Working through a minibinder for an archaeal serine--tRNA ligase

The starting design is an 81-residue minibinder whose three helices lie against a largely helical surface of its target, an archaeal serine--tRNA ligase.

Target sequence: MYDSIEEIDEQLEKLRKRKEKAKDLIDMNTYGGLVRGSVQRAGIKEKENELLRRREQLLKRGKTSQHGPYFEQAGKALDDLAAVLAHDHPEEEKRIRAMIKELKEVRSELD

Starting binder sequence: SSNKSEIISLLVDLLGELNIEQLLINVFKLSKFMEALVDGDFDDDEIQEILQEVLDDLEEYNDDNDRVIELIEQLKEAISQ

Here is the predicted structure of the unmutated complex.
């Protein structure tokens, strides 16, 4: 189902939940759990990348309509990135957090 | 590695130059790439291929924006070695 941004975002959310389950298998720290969890994680990563490619194609071809989940996913990605950068790259963290603030301001203006 | 900090800085520069539509399209993929780079799992060929696809698309879309084009060229060079 690749006909709309909303449908793709629904599939991405399902994959996020499956990622959590694959992590649970890996966290069992058993041979079977590590093997199954790692295989599931790799398959999820491939499907996630394909969905993101399709999402990009739809956005390039059509006018973007505003969707709260879309802004939330972008904001979350930037927030996760800021946290990853905080220890070794604090100047880049600050720049990312400024982008998050700008993103929130733009979203609030697009009611 | 010594190239890692350069790639990170260039990616943040590039994110800052994107208009809001391009940011919304690309930030998730670029964030995943940067997380892999920071975590030391960057050697995945699929992750690097996806980044190259993003950079190629941004280059085409922004062919009249000299700063974006320069950043993309610098990124492609840094990534290739």
């Amino acid at each position: 189902m690749y006909d709309s941004i909303e449908e793709i975002d629904e599939q991405l959310e399902k994959l996020r939940k499956r990622k959590e389950k694959a992590k649970d298998l890996i966290d069992m720290n058993t041979y079977g759990g590590l093997v199954r969890g790692s295989v599931q994680r790799a398959g999820i990563k491939e499907k996630e990348n394909e969905l993101l490619r399709r999402r990009e194609q739809l956005l390039k071809r059509g006018k973007t309509s505003q969707h709260g989940p879309y802004f939330e996913q972008a904001g979350k990605a930037l927030d996760d990135l800021a946290a990853v950068l905080a220890h070794d790259h604090p100047e880049e963290e600050k720049r990312i957090r400024a982008m998050i603030k700008e993103l929130k301001e733009v979203r609030s203006e697009l009611d | 590695s010594s190239n890692k900090s350069e790639i990170i800085s260039l990616l943040v520069d590039l994110l800052g130059e994107l208009n809001i539509e391009q940011l919304l399209i690309n930030v998730f993929k670029l964030s995943k790439f940067m997380e892999a780079l920071v975590d030391g799992d960057f050697d995945d060929d699929e992750i690097q291929e996806i980044l190259q696809e993003v950079l190629d698309d941004l280059e085409e879309y922004n062919d009249d924006n000299d700063r974006v084009i320069e950043l993309i060229e610098q990124l492609k060079e840094a990534i290739s070695q």

On binder helix 1, Ile8, Val12 and Leu15 cover the target from Leu85 to Met99, and Asp13 forms a salt bridge with target Arg95. Helix 2 lays hydrophobic side chains along target residues including Tyr70, Phe71, Leu78, Leu81 and Val84. Helix 3 adds salt bridges to target Lys45 and Lys60.

All structures and binding effects here are computed predictions, not measurements. Each step makes substitutions in the working design, the best binder so far.

Our model suggests that Lys29Asp greatly hinders recognition of the target. On helix 2, the lysine rests against target Leu52 and pairs with target Glu56. Aspartate would bring a like charge toward that glutamate, a plausible cause, although the variant cannot be placed reliably enough to check. The starting design stays.

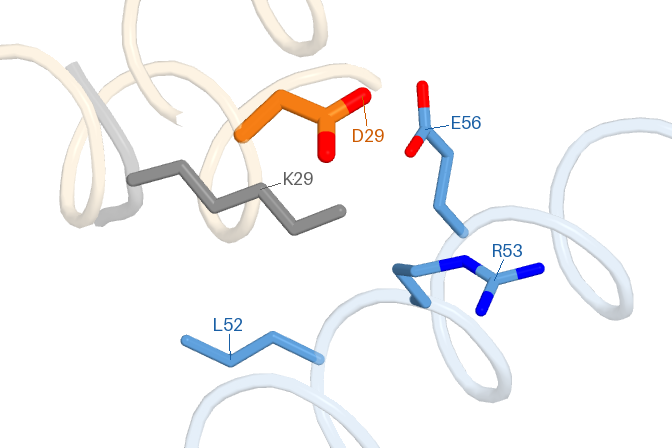
Lys29Asp overlaid on the earlier pose, with the old side chain gray, the new one orange, and target Leu52, Arg53 and Glu56 blue. In every panel, a dashed line is a polar contact in that particular model; the text follows the consensus of the predictions, so the two can differ.

Consider Gly16Glu, which is predicted to improve binding. Glycine on helix 1 only grazes target Met99, whereas glutamate lies against it and forms a salt bridge with target Arg95. These gains apparently outweigh a lost hydrogen bond between binder Ser9 and target Glu92. The substitution is carried forward.

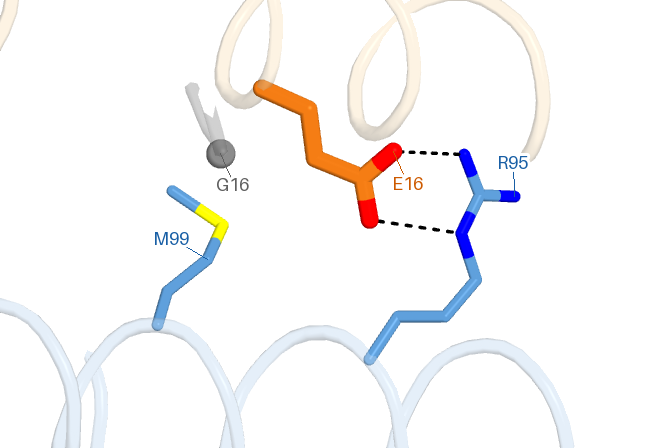
Gly16Glu beside target Arg95 and Met99.

Against the working design, Val12Leu with Glu35Ile likely ties on predicted binding. Leucine keeps valine's contacts with target Glu92, Arg95 and Ile96 and adds Met99. On helix 2, isoleucine settles against target Asp80, Leu81 and Val84, which glutamate only brushes. The extra contact brings no net benefit, and the pair is set aside.

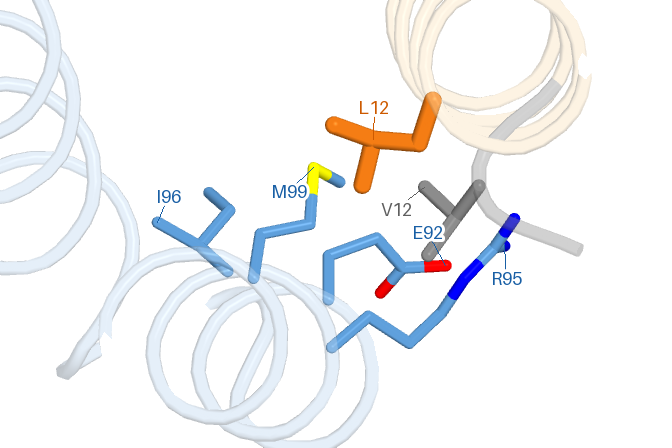
Val12Leu with target Glu92, Arg95, Ile96 and Met99.

My guess from the modelling is that Ile8Asn with Ser9His weakens binding severely. Binder Ile8 touches target Leu85, His89 and Glu92, but asparagine retains only Leu85. Histidine gains a hydrogen bond to target Glu92, while the binder shifts and helix 2 loses contacts with target Leu78 and Leu81. Losing the hydrophobic isoleucine may be the cost, but the two effects cannot be separated. Neither is kept.

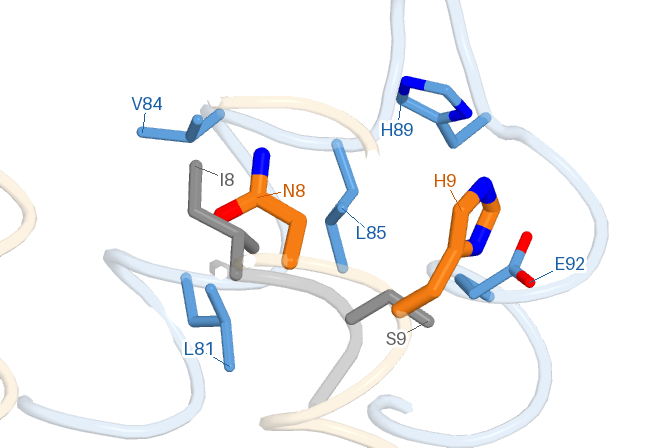
Ile8Asn and Ser9His near target Leu85, His89 and Glu92.

The model suggests that Leu24Pro sharply impairs recognition. Leucine on helix 2 sits against target Phe71. Proline meets target Tyr70 instead, and in the shifted pose binder Ile20 also leaves Phe71. Proline lacks the backbone hydrogen that helical bonding needs, so it may distort the helix as well as remove a good hydrophobic fit. Leucine stays.

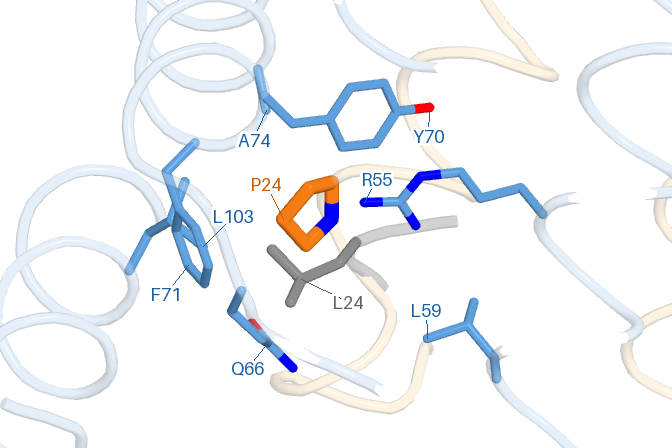
Leu24Pro with target Tyr70, Phe71 and their neighbours.

Consider Ser9Arg with Glu35Ile, a pair expected to improve binding. Arginine, like serine, only skims target Glu92 and Arg95, while isoleucine again fits against target Asp80, Leu81 and Val84. A nonpolar side chain suits that mostly nonpolar patch, but the pose also moves, and Glu35Ile only tied alongside Val12Leu. The credit belongs to the pair, and both are carried forward.

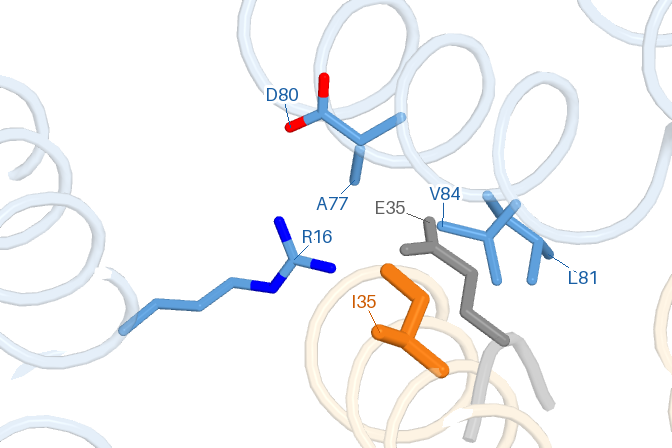
Glu35Ile with target Ala77, Asp80, Leu81 and Val84.

Against the new working design, Leu23Ile is a likely tie on computed binding. Both isomers reach from helix 2 to target Leu103, which seems to accept either shape. A shift brings binder Ile25 against target Leu59 and binder Lys29 against target Leu52, without evident benefit. Leucine is retained.

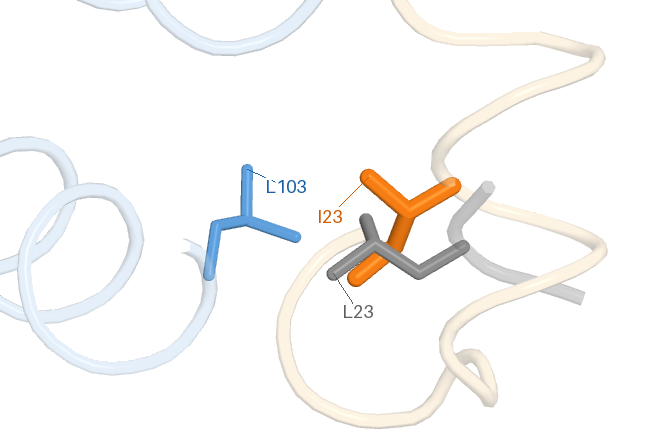
Leu23Ile beside target Leu103.

My expectation is that Ser5Lys with Asp41Gly leaves binding about unchanged. On helix 1, the longer lysine leans on target His89, which serine hardly reaches. Binder position 41 lies in a loop and has no lasting target contact in either form. Neither substitution is adopted.

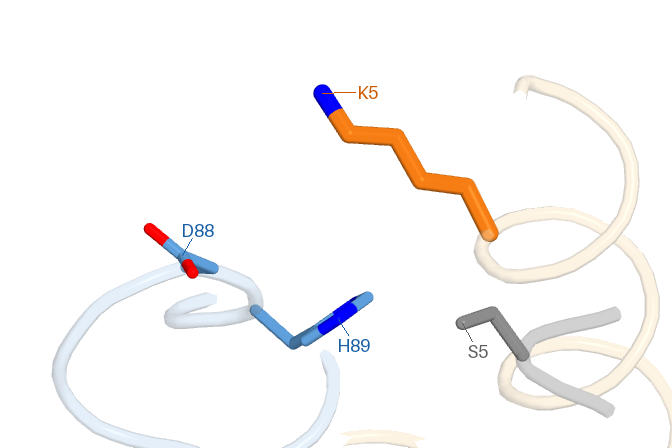
Ser5Lys near target Asp88 and His89.

Our model suggests that Val12His with Asp41Pro badly hinders recognition. Histidine keeps valine's contacts with target Glu92, Arg95 and Ile96, even adding a hydrogen bond to Glu92, while proline stays clear of the target. The contacts do not explain the loss. A bulky polar ring or a stiffened loop might underlie the altered pose, and the pair is dropped.

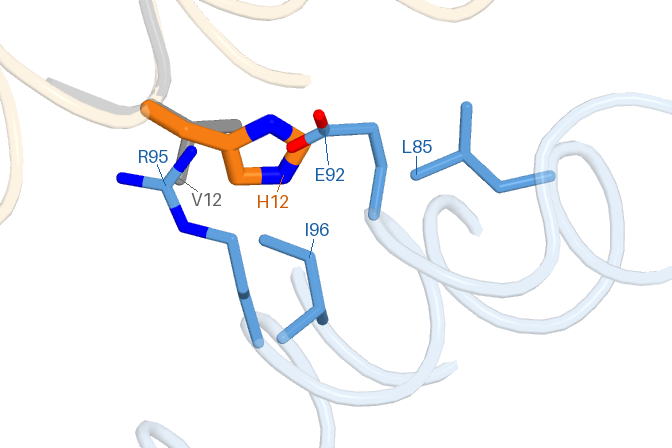
Val12His with target Leu85, Glu92, Arg95 and Ile96.

Consider Ser2Ile with Phe28Val, which improves modelled binding. Binder position 2, in a loop, remains off the interface. On helix 2, valine nestles against target Ala77, which phenylalanine only grazes, and the shifted pose brings binder Glu21 onto target Leu59. A smaller side chain may let the helices sit together better, though this step does not isolate it. Both substitutions join the working design.

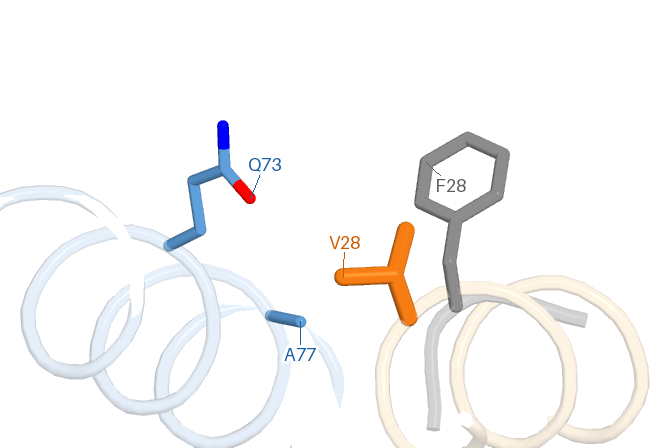
Phe28Val near target Gln73 and Ala77.

Against this working design, Asn19Leu with Ile25Met likely loses on predicted binding. Unlike asparagine, leucine reaches from the loop to target Met99 and Leu103, while position 25 on helix 2 trades target Arg55 for Tyr70. Meanwhile binder Ile20, Glu21 and Leu23 lose target Phe71, Leu59 and Met99, respectively. The new contacts seem to displace more useful ones, and neither substitution is kept.

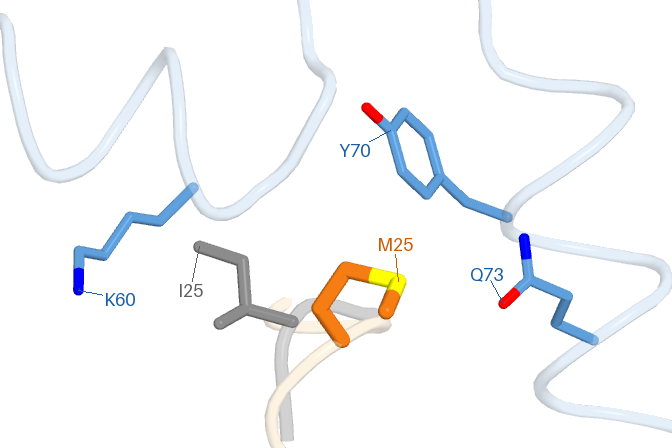
Ile25Met with target Lys60, Tyr70 and Gln73.

My guess from the prediction is that Ile25Met with Lys32Asn leaves binding much the same. Methionine now exchanges target Arg55 for Leu59, and position 32, further along helix 2, has no stable partner before or after. Methionine thus looks tolerable, hinting that the previous loss involves Asn19Leu. The working design stands.

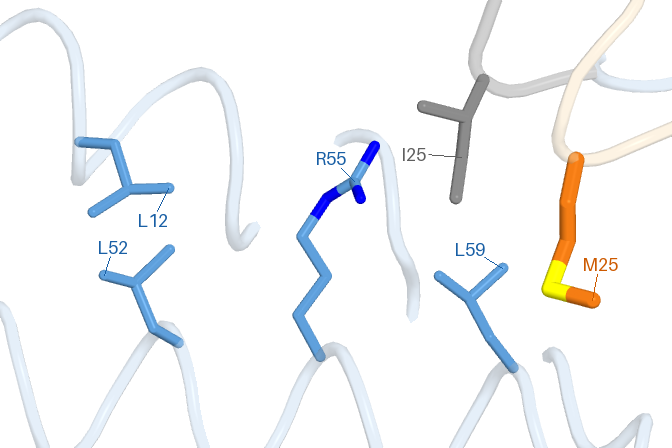
Ile25Met with target Leu52, Arg55 and Leu59.

The model suggests that Leu24Pro with Asp39Glu strongly hinders recognition. Proline again swaps target Phe71 for Tyr70. The longer glutamate on helix 2 newly reaches target Val84, but that helix loses contacts with target Met99, Ala77 and Leu81. Given its earlier effect alone, proline is the probable cause. Both are discarded.

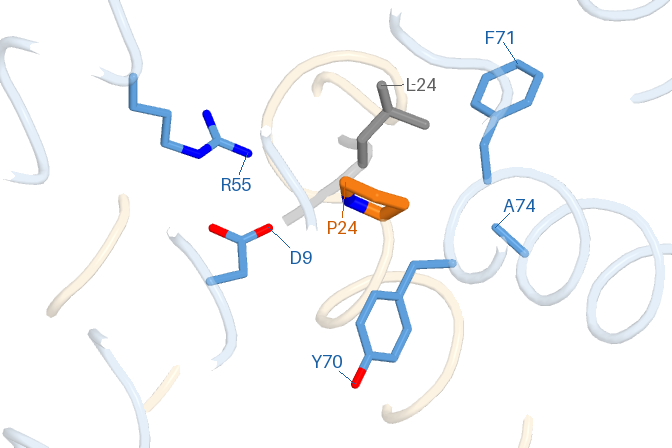
Leu24Pro near target Arg55, Tyr70, Phe71 and Ala74.

Consider Leu24Pro with Val27Met, which is predicted to worsen binding greatly. Binder positions 20 and 24 both leave target Phe71, with proline turning to Tyr70. On helix 2, Val27 spans target Ala74 and Leu78, whereas methionine keeps only Leu78. The longer side chain evidently cannot make up for proline, and neither is adopted.

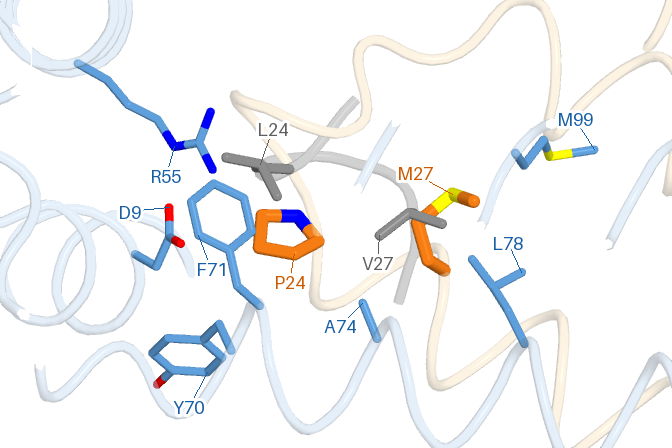
Leu24Pro and Val27Met with target Tyr70, Phe71, Ala74 and Leu78.

Against the working design, Ile20Asn likely loses on computed binding. Isoleucine, at the start of helix 2, rests on target Phe71, while asparagine merely brushes target Glu102. The binder shifts, giving up contacts with target Leu59 and elsewhere as it gains others. A polar amide is probably a poorer partner for the aromatic ring, so isoleucine stays.

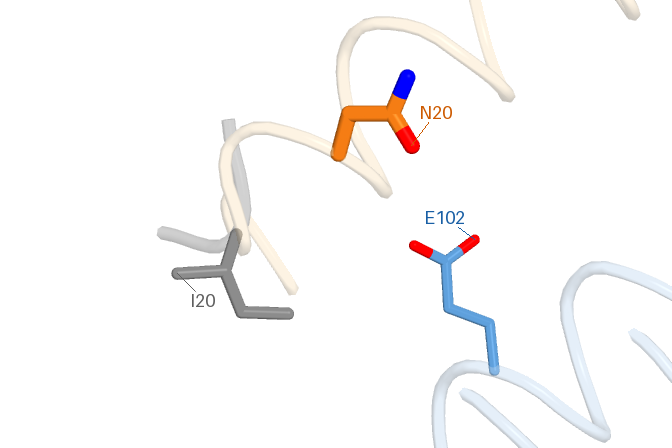
Ile20Asn near target Glu102.

My expectation is that Asn19Ser leaves binding essentially unchanged. Neither small polar loop residue holds on to the target. Binder Ile20 and Glu21 slip off target Phe71 and Leu59 without a clear penalty, a reminder that a lost contact alone need not explain an outcome. Asparagine is retained.

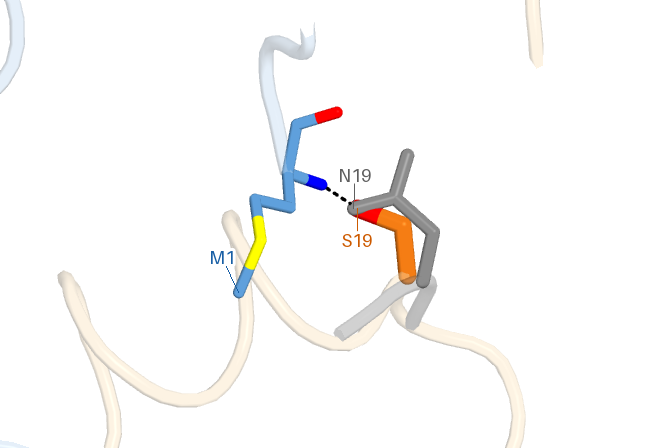
Asn19Ser with target Met1.

Our model suggests that Leu24Pro with Ile25Met severely impairs recognition. The original residues meet target Phe71 and Arg55, respectively, but both replacements turn to target Tyr70. Binder Leu23 also loses target Met99, and binder Val28 moves from target Ala77 to Ala74. The pattern again points to proline, and the pair is dropped.

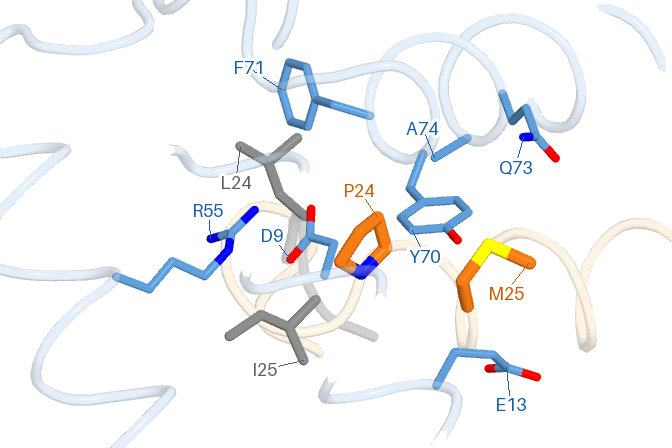
Leu24Pro and Ile25Met with target Arg55, Tyr70 and Phe71.

Consider Ser5Lys with Asp56Ala, which is expected to leave binding alone. Lysine again turns a glancing touch on target His89 into a fuller contact, while position 56 on helix 3 stays off the interface. Binder Glu21 loses target Leu59 as the pose moves. Neither substitution is carried forward.

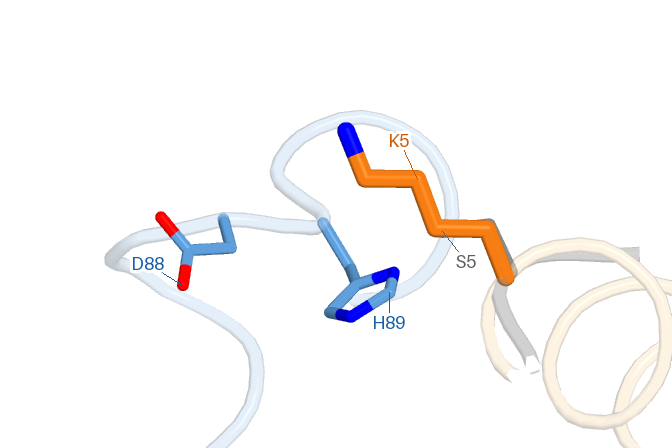
Ser5Lys beside target Asp88 and His89.

Against the working design, Asp56Lys with Glu60His likely ties on predicted binding. Neither helix 3 position engages the target before or after, which may be why even a charge reversal is tolerated. Binder Glu21 again parts from target Leu59 at no evident cost. The working design is unchanged.

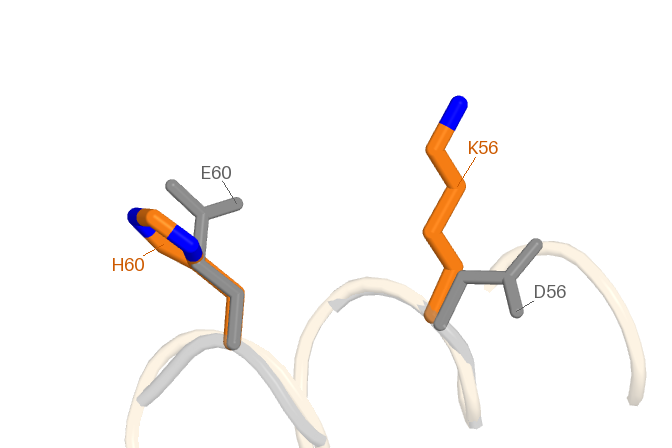
Asp56Lys and Glu60His, with no target residue near enough to draw.

The best design overall carries Ser2Ile, Ser9Arg, Gly16Glu, Phe28Val and Glu35Ile. It is predicted to bind far better than the starting design, and its interface is modelled with confidence.

Final binder sequence: SINKSEIIRLLVDLLEELNIEQLLINVVKLSKFMIALVDGDFDDDEIQEILQEVLDDLEEYNDDNDRVIELIEQLKEAISQ

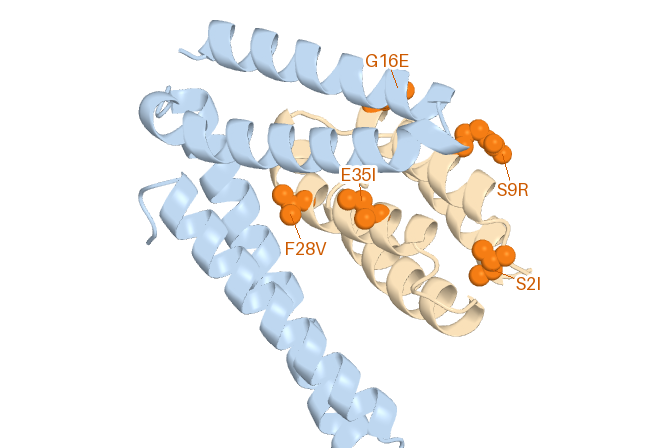
The whole final complex, with the target pale blue, the binder pale orange and the substituted side chains as orange spheres.

For this target, the predictions favor a hydrophobic face across two helices, edged with matching charges. On binder helix 1, that means nonpolar Ile8, Val12 and Leu15 against target His89, Ile96 and Met99, with acidic Asp13 and Glu16 pairing with target Arg95. Glu16 is the only gain traced to a single substitution.

On binder helix 2, they favor aliphatic Ile20 and Leu24 at target Phe71, leucine or isoleucine at position 23, and compact Val27 and Val28 over target Ala74, Leu78 and Ala77. Binder Met34, Ile35 and Val38 extend that face across target Leu81 and Val84, although the support for Val28 and Ile35 comes only from paired substitutions. Changes tried at binder positions 5, 56 and 60 offer little.

The predictions argue against proline at binder position 24, asparagine at 20 and aspartate at 29, even though Lys29 has no persistent contact in the final complex. Less certainly, because each came with a second substitution, they also disfavor asparagine at 8, histidine at 12 and leucine at 19.